A nanobody against Prevotella ZapA

The surface that the nanobody covered on ZapA, a cell division protein from an unclassified Prevotella, was a stretch of helix and its neighboring loops, where acidic side chains lay among tyrosines and other hydrophobic groups. All structures and outcomes described here were predicted by a model, and none was measured.

Target sequence: MRKLFKNKEKKHLKIHIYEWDIDVYVPENEEQRYIKAAENVSQKIEAYMDIYVRQQYVPQKSYMEILLMTLLDIAVTSTEKERVLGFNKFWRRINNIIKNK

Starting nanobody: QVQLVESGGGLVQAGGSLRLSCAASGRTSSIKVMGWFRQAQGKEREFVATIKWRSGTTYYTNSVKGRFTISRDDATNTVYLQMNSLKPEDTAIYYCAATDRYIPVFSEDPSKYDYWGQGTQVTVSS

In silico complex, binder last:
Amino acid sequence: MRKLFKNKEKKHLKIHIYEWDIDVYVPENEEQRYIKAAENVSQKIEAYMDIYVRQQYVPQKSYMEILLMTLLDIAVTSTEKERVLGFNKFWRRINNIIKNK
Amino acid sequence: QVQLVESGGGLVQAGGSLRLSCAASGRTSSIKVMGWFRQAQGKEREFVATIKWRSGTTYYTNSVKGRFTISRDDATNTVYLQMNSLKPEDTAIYYCAATDRYIPVFSEDPSKYDYWGQGTQVTVSS
């Protein structure tokens, strides 16, 4: 029988994303996954920041625009992964039908 | 636990040059940003220049662009400020600062920096 998640099993974690600290509650044993994701986000923000500073368009490109570009980057990647996973799942089902005939 | 020690200050004639050095010691592997601030007598501490340690990206306050250059030597954990075409208005105590935190390179906020040197006096005479 599968155990359902309960809010009581979540642990408080202070997460550092770029220059900010965020208080979150994460499932037990997921702390490192969240810490690693936060560091990945921080590195993406840094990379976009460095590009715009080196091109000397900063401060014309707003801090908010850079953050939104990072969010869009992450969102596009997630959407593509979901489409690819669905496509692969569909083809596995088709292949199983063919082989069993 | 990072210690910063500045050197290279002194008295120089207007139009002259000085190079400031800031040597970092202690737990320096986590430093993300180093920079220079200055404080003239009776004024607030003001931003001069920043360098991101990993990428080498730099940023300068407008009044020093084209005259000052910030650079680093990764092997010695040392940051330099080459100051050319000095003006009497550049007279100040110059402070080296560092932080382990991510901050945007264009941040001029001294409260974002965790470690500070004791400062070195630069005096530019007319």
């Amino acid at each position: 029988m599968r155990k359902l998640f309960k809010n009581k099993e979540k642990k408080h974690l202070k997460i550092h994303i770029y220059e900010w600290d965020i208080d979150v509650y994460v499932p037990e044993n997921e702390e490192q996954r969240y810490i690693k994701a936060a560091e990945n986000v921080s590195q993406k923000i840094e990379a976009y920041m460095d590009i715009y500073v080196r091109q000397q368009y900063v401060p014309q490109k707003s801090y908010m625009e850079i953050l939104l570009m990072t969010l869009l980057d992450i969102a596009v990647t997630s959407t593509e992964k979901e489409r690819v996973l669905g496509f692969n799942k569909f083809w596995r089902r088709i292949n199983n039908i063919i082989k069993n005939k | 636990q990072v210690q910063l020690v500045e050197s290279g200050g002194g008295l120089v004639q207007a139009g002259g040059s000085l190079r400031l050095s800031c040597a970092a010691s202690g737990r320096t592997s986590s430093i993300k940003v180093m920079g220079w601030f200055r404080q003239a007598q009776g004024k607030e501490r003001e931003f001069v220049a920043t360098i991101k340690w990993r990428s080498g990206t730099t940023y300068y306050t407008n009044s020093v662009k084209g005259r000052f250059t910030i650079s680093r030597d990764d092997a010695t954990n040392t940051v330099y400020l080459q100051m050319n075409s000095l003006k009497p208005e550049d007279t100040a105590i110059y402070y080296c600062a560092a932080t382990d935190r991510y901050i945007p390179v264009f941040s001029e906020d001294p409260s974002k920096y965790d470690y500070w040197g004791q400062g070195t006096q630069v005096t530019v005479s007319s």

Residues are numbered sequentially along each chain. Every swap was made in the nanobody, and each mutant was built on and compared with the current lead, the best design up to that point.

Y102H replaced a CDR3 tyrosine that packed against target Y18, E39, S42 and E46 and hydrogen-bonded to E39. The predicted call was that binding went sharply down. No reliable pose emerged, but the smaller histidine ring probably could not span the same patch.

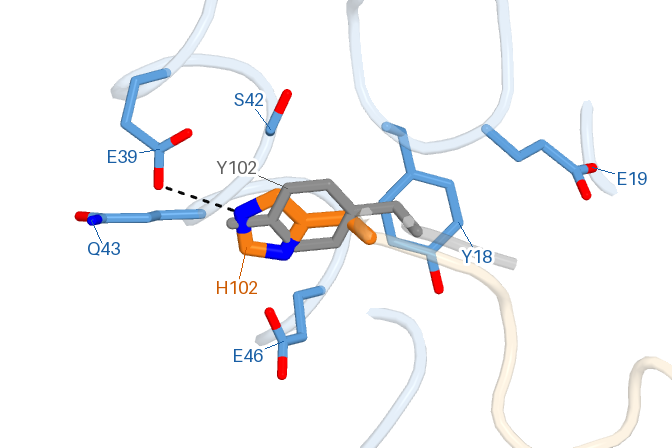
Y102H near target Y18, E39, S42 and E46, with the old side chain gray, the new one orange and target residues blue. Dashes in these pictures mark polar contacts in a single prediction; the description keeps to bonds found in a majority of the models.

T57S changed a CDR2 threonine that hydrogen-bonded to target D50 and rested on V53. In summary, the model saw a large setback. It could not place the mutant with confidence. Serine keeps the hydroxyl but lacks the methyl, so a little bulk beside target V53 may have mattered in this design.

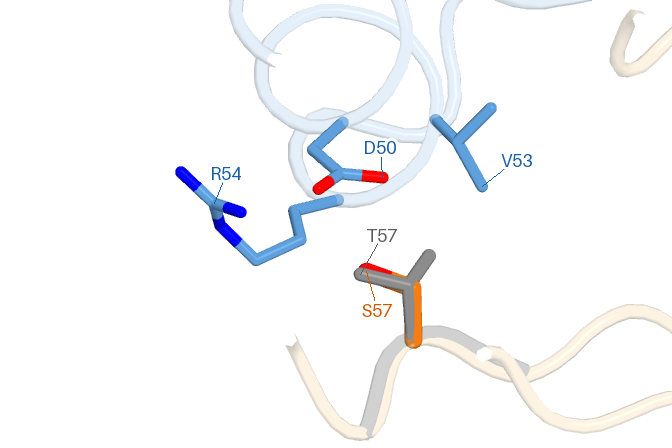
T57S, overlaid on the lead's pose, near target D50, V53 and R54.

Y102D+P104R changed the tyrosine along with a CDR3 proline nestled among target Y18, E19, M49 and Y63. This form was predicted to grip far less tightly, and its position was uncertain. Aspartate may have been repelled by the target's glutamates, while arginine may have fitted poorly in the proline's compact site.

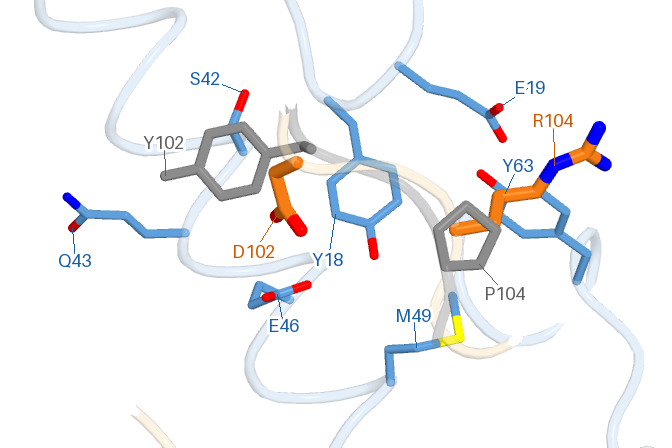
Y102D+P104R, overlaid on the lead's pose, near target Y18, E19, E46, M49 and Y63.

S55D+F106L altered a CDR2 serine hydrogen-bonded to target D50 and a CDR3 phenylalanine lying against target M49 and Y63. In the model, it performed far worse than the current lead and found no dependable pose. Either facing one aspartate with another or losing the aromatic ring could have been responsible.

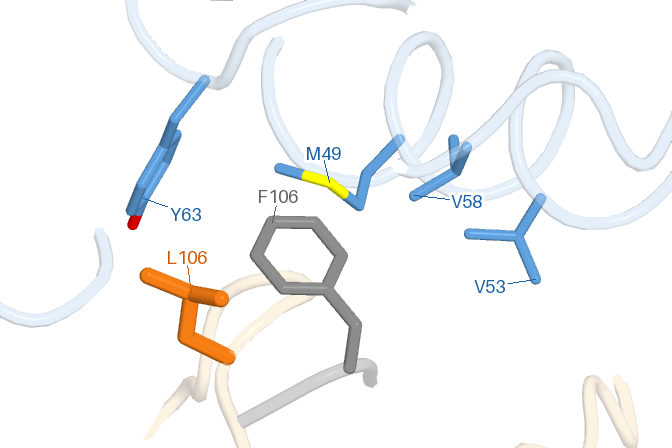
F106L, overlaid on the lead's pose, near target M49, V53 and Y63.

K52R+Y102A+V105T included a CDR2 lysine that hydrogen-bonded to target Y18 and both packed and formed a salt bridge with E46. It also changed Y102 and a CDR3 valine resting on target V53. The model expected binding to fall steeply and gave no trustworthy pose. Two swaps stripped away nonpolar surface, though blame could not be divided among the three.

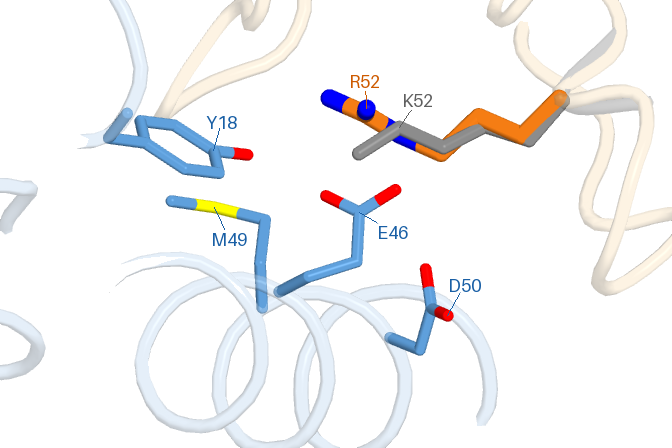
K52R, overlaid on the lead's pose, near target Y18, E46 and D50.

Y102F+F106I changed the aromatic residues that touched target E39 and Y63, respectively. The computed call was that binding was far down, with the complex unresolved. Phenylalanine lacks the hydroxyl to bond with target E39, and isoleucine has no flat face, so either loss might have counted.

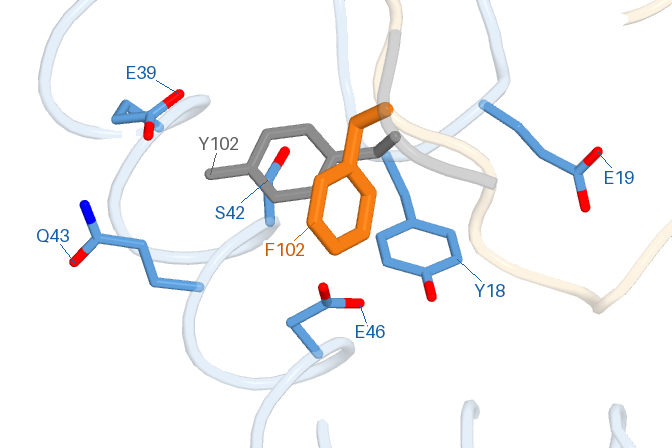
Y102F, overlaid on the lead's pose, near target Y18, E39, S42 and E46.

K52R+S55K+Y102N replaced the partners of target E46, D50 and E39. The prediction amounted to a major setback, without a settled pose. Added positive charge might seem to suit an acidic surface, but it evidently did not make up for disturbing these fitted side chains.

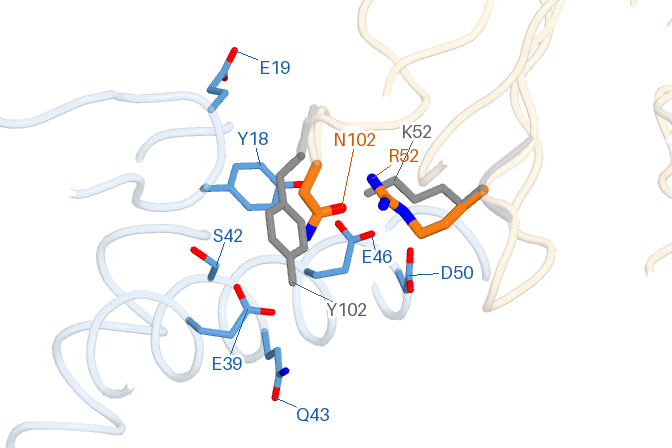
K52R and Y102N, overlaid on the lead's pose, near target Y18, E39, E46 and D50.

S55D+Y102N+I103F changed the partners of target D50 and E39, plus a CDR3 isoleucine that only grazed target Y18 and E46. The modelled grip was much looser and the pose unreliable. A ring at 103 apparently could not replace the one removed at 102, though the new acid at 55 confounded the comparison.

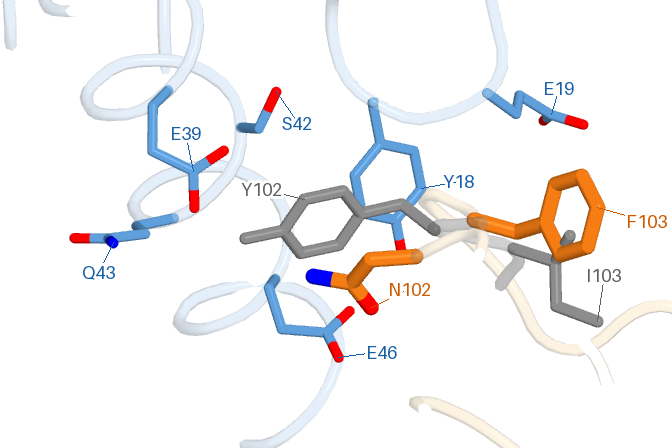
Y102N and I103F, overlaid on the lead's pose, near target Y18, E39 and E46.

K52R alone changed the lysine that linked target Y18 and E46. It was predicted to perform worse than the current lead, and could not be docked confidently. Since arginine keeps the charge, the site probably also depended on the reach and narrow tip of lysine.

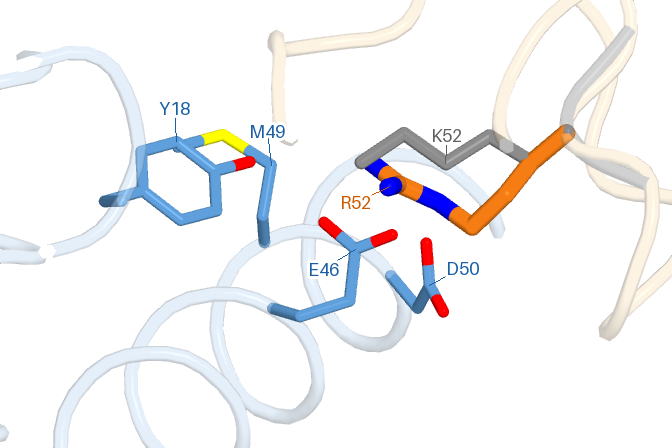
K52R, overlaid on the lead's pose, near target Y18, E46 and D50.

T57S+V105L altered two residues that leaned on target V53, the threonine also bonding to D50. Binding was expected to fall, and the pose was again doubtful. The drop was milder than with T57S alone, hinting that leucine offset some lost bulk, although no contacts could confirm this.

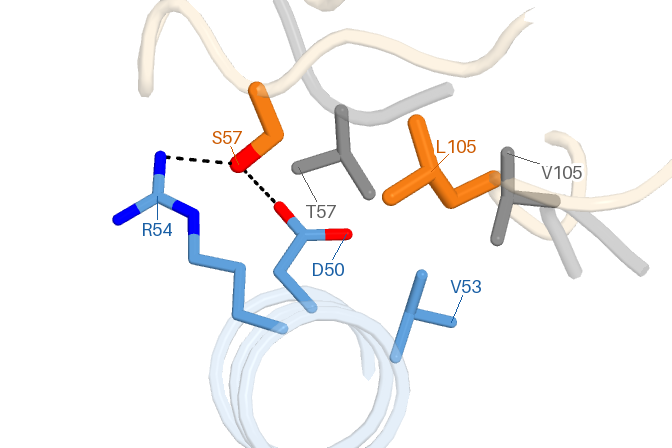
T57S+V105L near target D50, V53 and R54.

F106K replaced the ring lying on target M49 and Y63. The model's call put binding far down, with no credible pose. A flexible, charged side chain was probably a poor substitute on this hydrophobic patch.

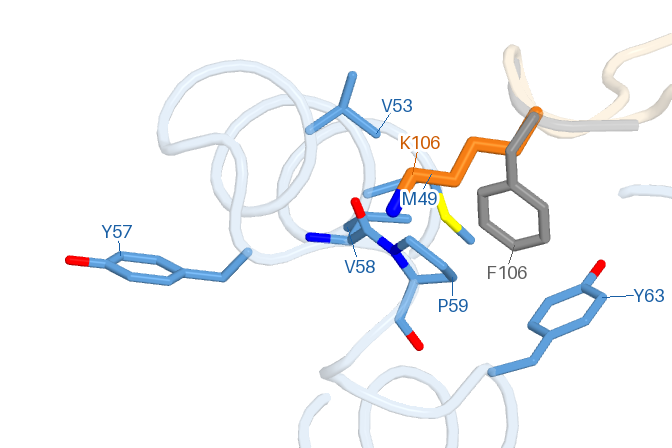
F106K, overlaid on the lead's pose, near target M49, V53 and Y63.

Y102H+P104V changed the two CDR3 residues that packed on target Y18. The computed result was a severe setback that left the binder's placement unclear. Y102H had done similar damage alone, so little could be learned about the valine.

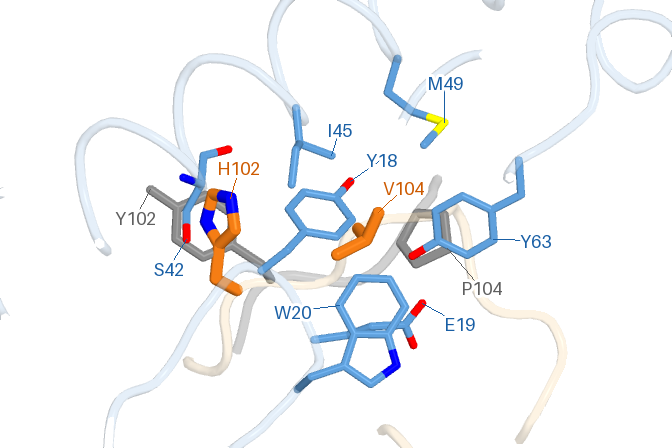
Y102H+P104V, overlaid on the lead's pose, near target Y18, E19, S42, M49 and Y63.

Y102L again replaced the tyrosine spanning target Y18, E39, S42 and E46. This form was predicted to hold the target far less tightly, and no firm pose was found. Hydrophobicity alone seemed insufficient where tyrosine had supplied both a ring and a hydrogen bond.

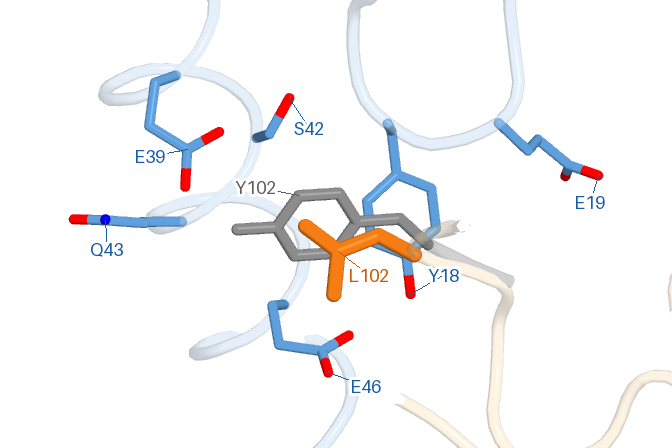
Y102L, overlaid on the lead's pose, near target Y18, E39, S42 and E46.

F106Y+K112A changed the ring on target M49 and Y63 and a CDR3 lysine salt-bridged to target E19. Its modelled performance was far below the current lead's, with an uncertain pose. The cost could have come from a hydroxyl in a nonpolar site, from the missing salt bridge, or from both.

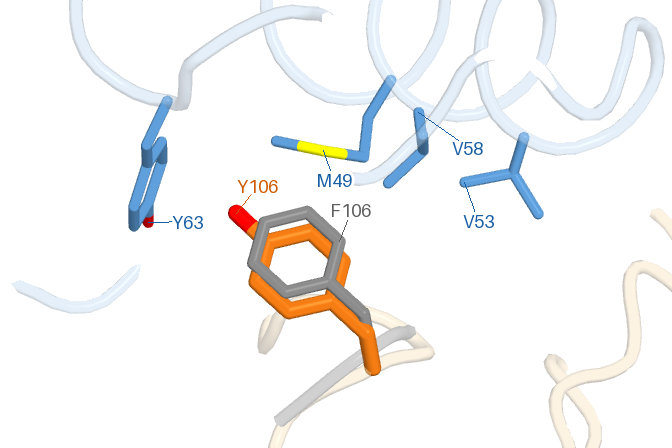
F106Y, overlaid on the lead's pose, near target M49, V53 and Y63.

T58Y+Y59W altered two CDR2 residues, of which the threonine brushed target V53 and the tyrosine made no lasting contact. The model expected binding to rise, and this mutant became the current lead. Y58 made no steady contact, but W59 packed on target V53. Binder F106 also reached that valine, while T57 stopped packing on it. The broad indole plausibly covered the hydrophobic spot better, although neither swap was tested alone.

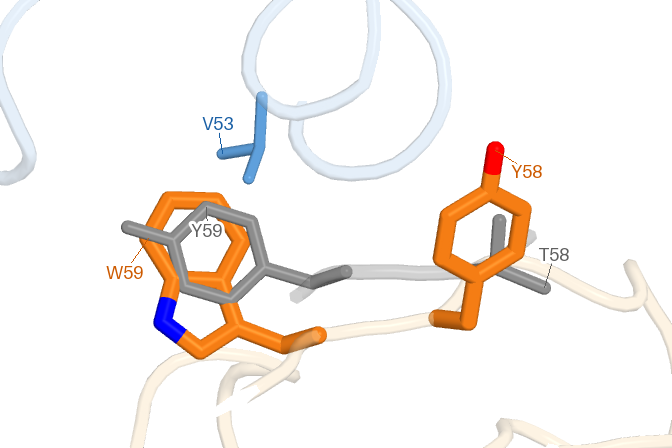
T58Y+Y59W near target V53.

V105I changed a valine that, in the new lead, only skimmed target V53. The predicted call was that binding went up, and the swap was kept. Isoleucine itself touched target M49 and V53 only lightly. In the binder's framework, however, Y60 gained a backbone hydrogen bond to target Q55, and both Y60 and K65 packed against that glutamine. The extra carbon may have shifted how the nanobody sat, as its own contacts hardly explained the gain.

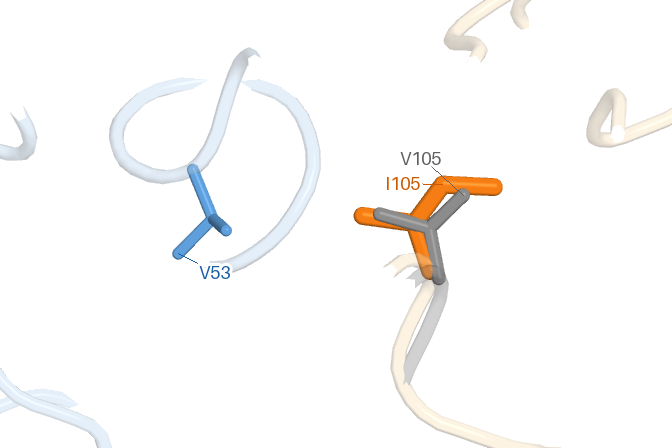
V105I near target V53.

T57N+D100S+E108K changed a threonine by then in only faint contact with target D50, V53 and R54, and two CDR3 acids with no stable target contact. In summary, the model saw an improvement, and all three swaps were carried forward. N57 hydrogen-bonded to the backbone of target V53 and packed on R54, while binder W59 lay against target V53, R54 and Q60. A salt bridge from binder K52 to target D50 was lost, as was Y60's packing on target Q55.

Asparagine reaches farther than serine or threonine, which may have suited this loop. S100 and K108 made no steady contacts, but removing two negative charges could have helped near an acidic target. No swap could be credited alone.

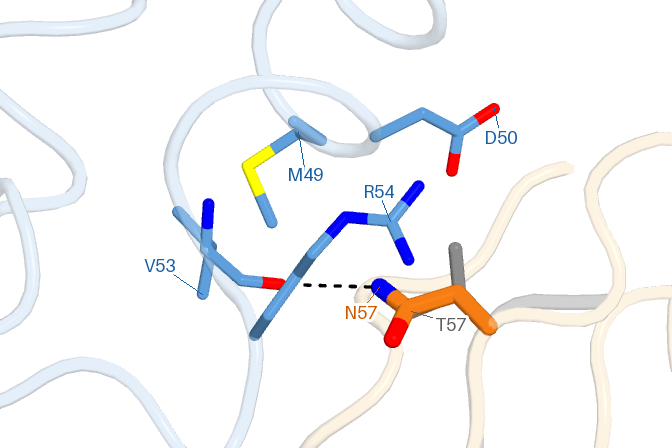
T57N near target D50, V53 and R54.

I31T changed a CDR1 isoleucine with no regular target contact. This form was predicted to grip about as tightly as the current lead, and it was not adopted. Threonine also stayed clear of the target, which probably explained the indifference.

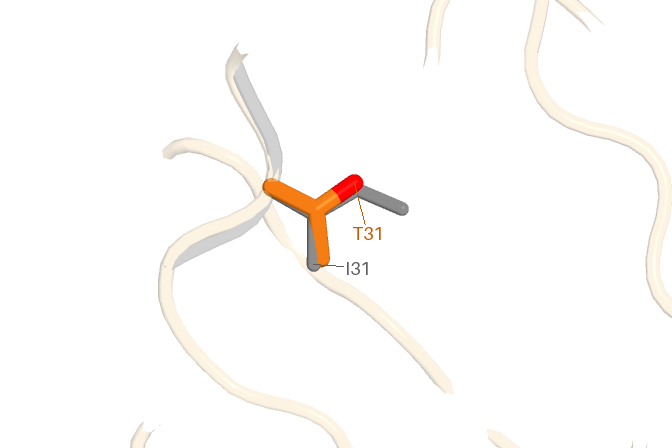
I31T, with no target residue close enough to be drawn.

The best design overall thus carried T57N+T58Y+Y59W+D100S+V105I+E108K. It was predicted to bind far better than the starting nanobody, with a confidently modelled interface.

Final nanobody: QVQLVESGGGLVQAGGSLRLSCAASGRTSSIKVMGWFRQAQGKEREFVATIKWRSGNYWYTNSVKGRFTISRDDATNTVYLQMNSLKPEDTAIYYCAATSRYIPIFSKDPSKYDYWGQGTQVTVSS

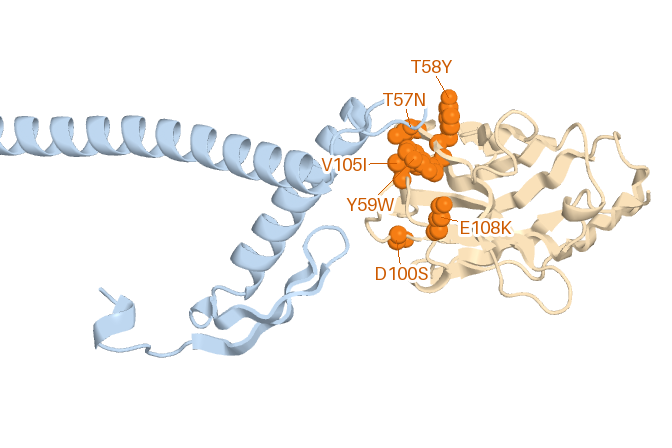
The final complex, with the target pale blue, the binder pale orange and side chains that differ from the start as orange spheres.

Against this target, the predictions favored keeping the original core. Binder position 102 called for tyrosine across target Y18, E39, S42 and E46, position 52 for lysine between target Y18 and E46, and position 106 for a nonpolar ring on target M49, V53 and Y63. Proline at 104, serine at 55 facing target D50 and lysine at 112 facing target E19 also carried contacts, though they were changed only alongside other swaps.

Room for predicted gains lay mainly around the target's V53 to Q60 loop. The favored designs had a large aromatic at binder position 59, an amide at 57 that reached the target backbone, isoleucine at 105 and fewer acids in CDR3. The predictions argued against shrinking the side chain at 57, putting charge at 106, probably against facing the target's carboxylates with more acids, and against assuming that a similar residue could stand in at 52 or 102.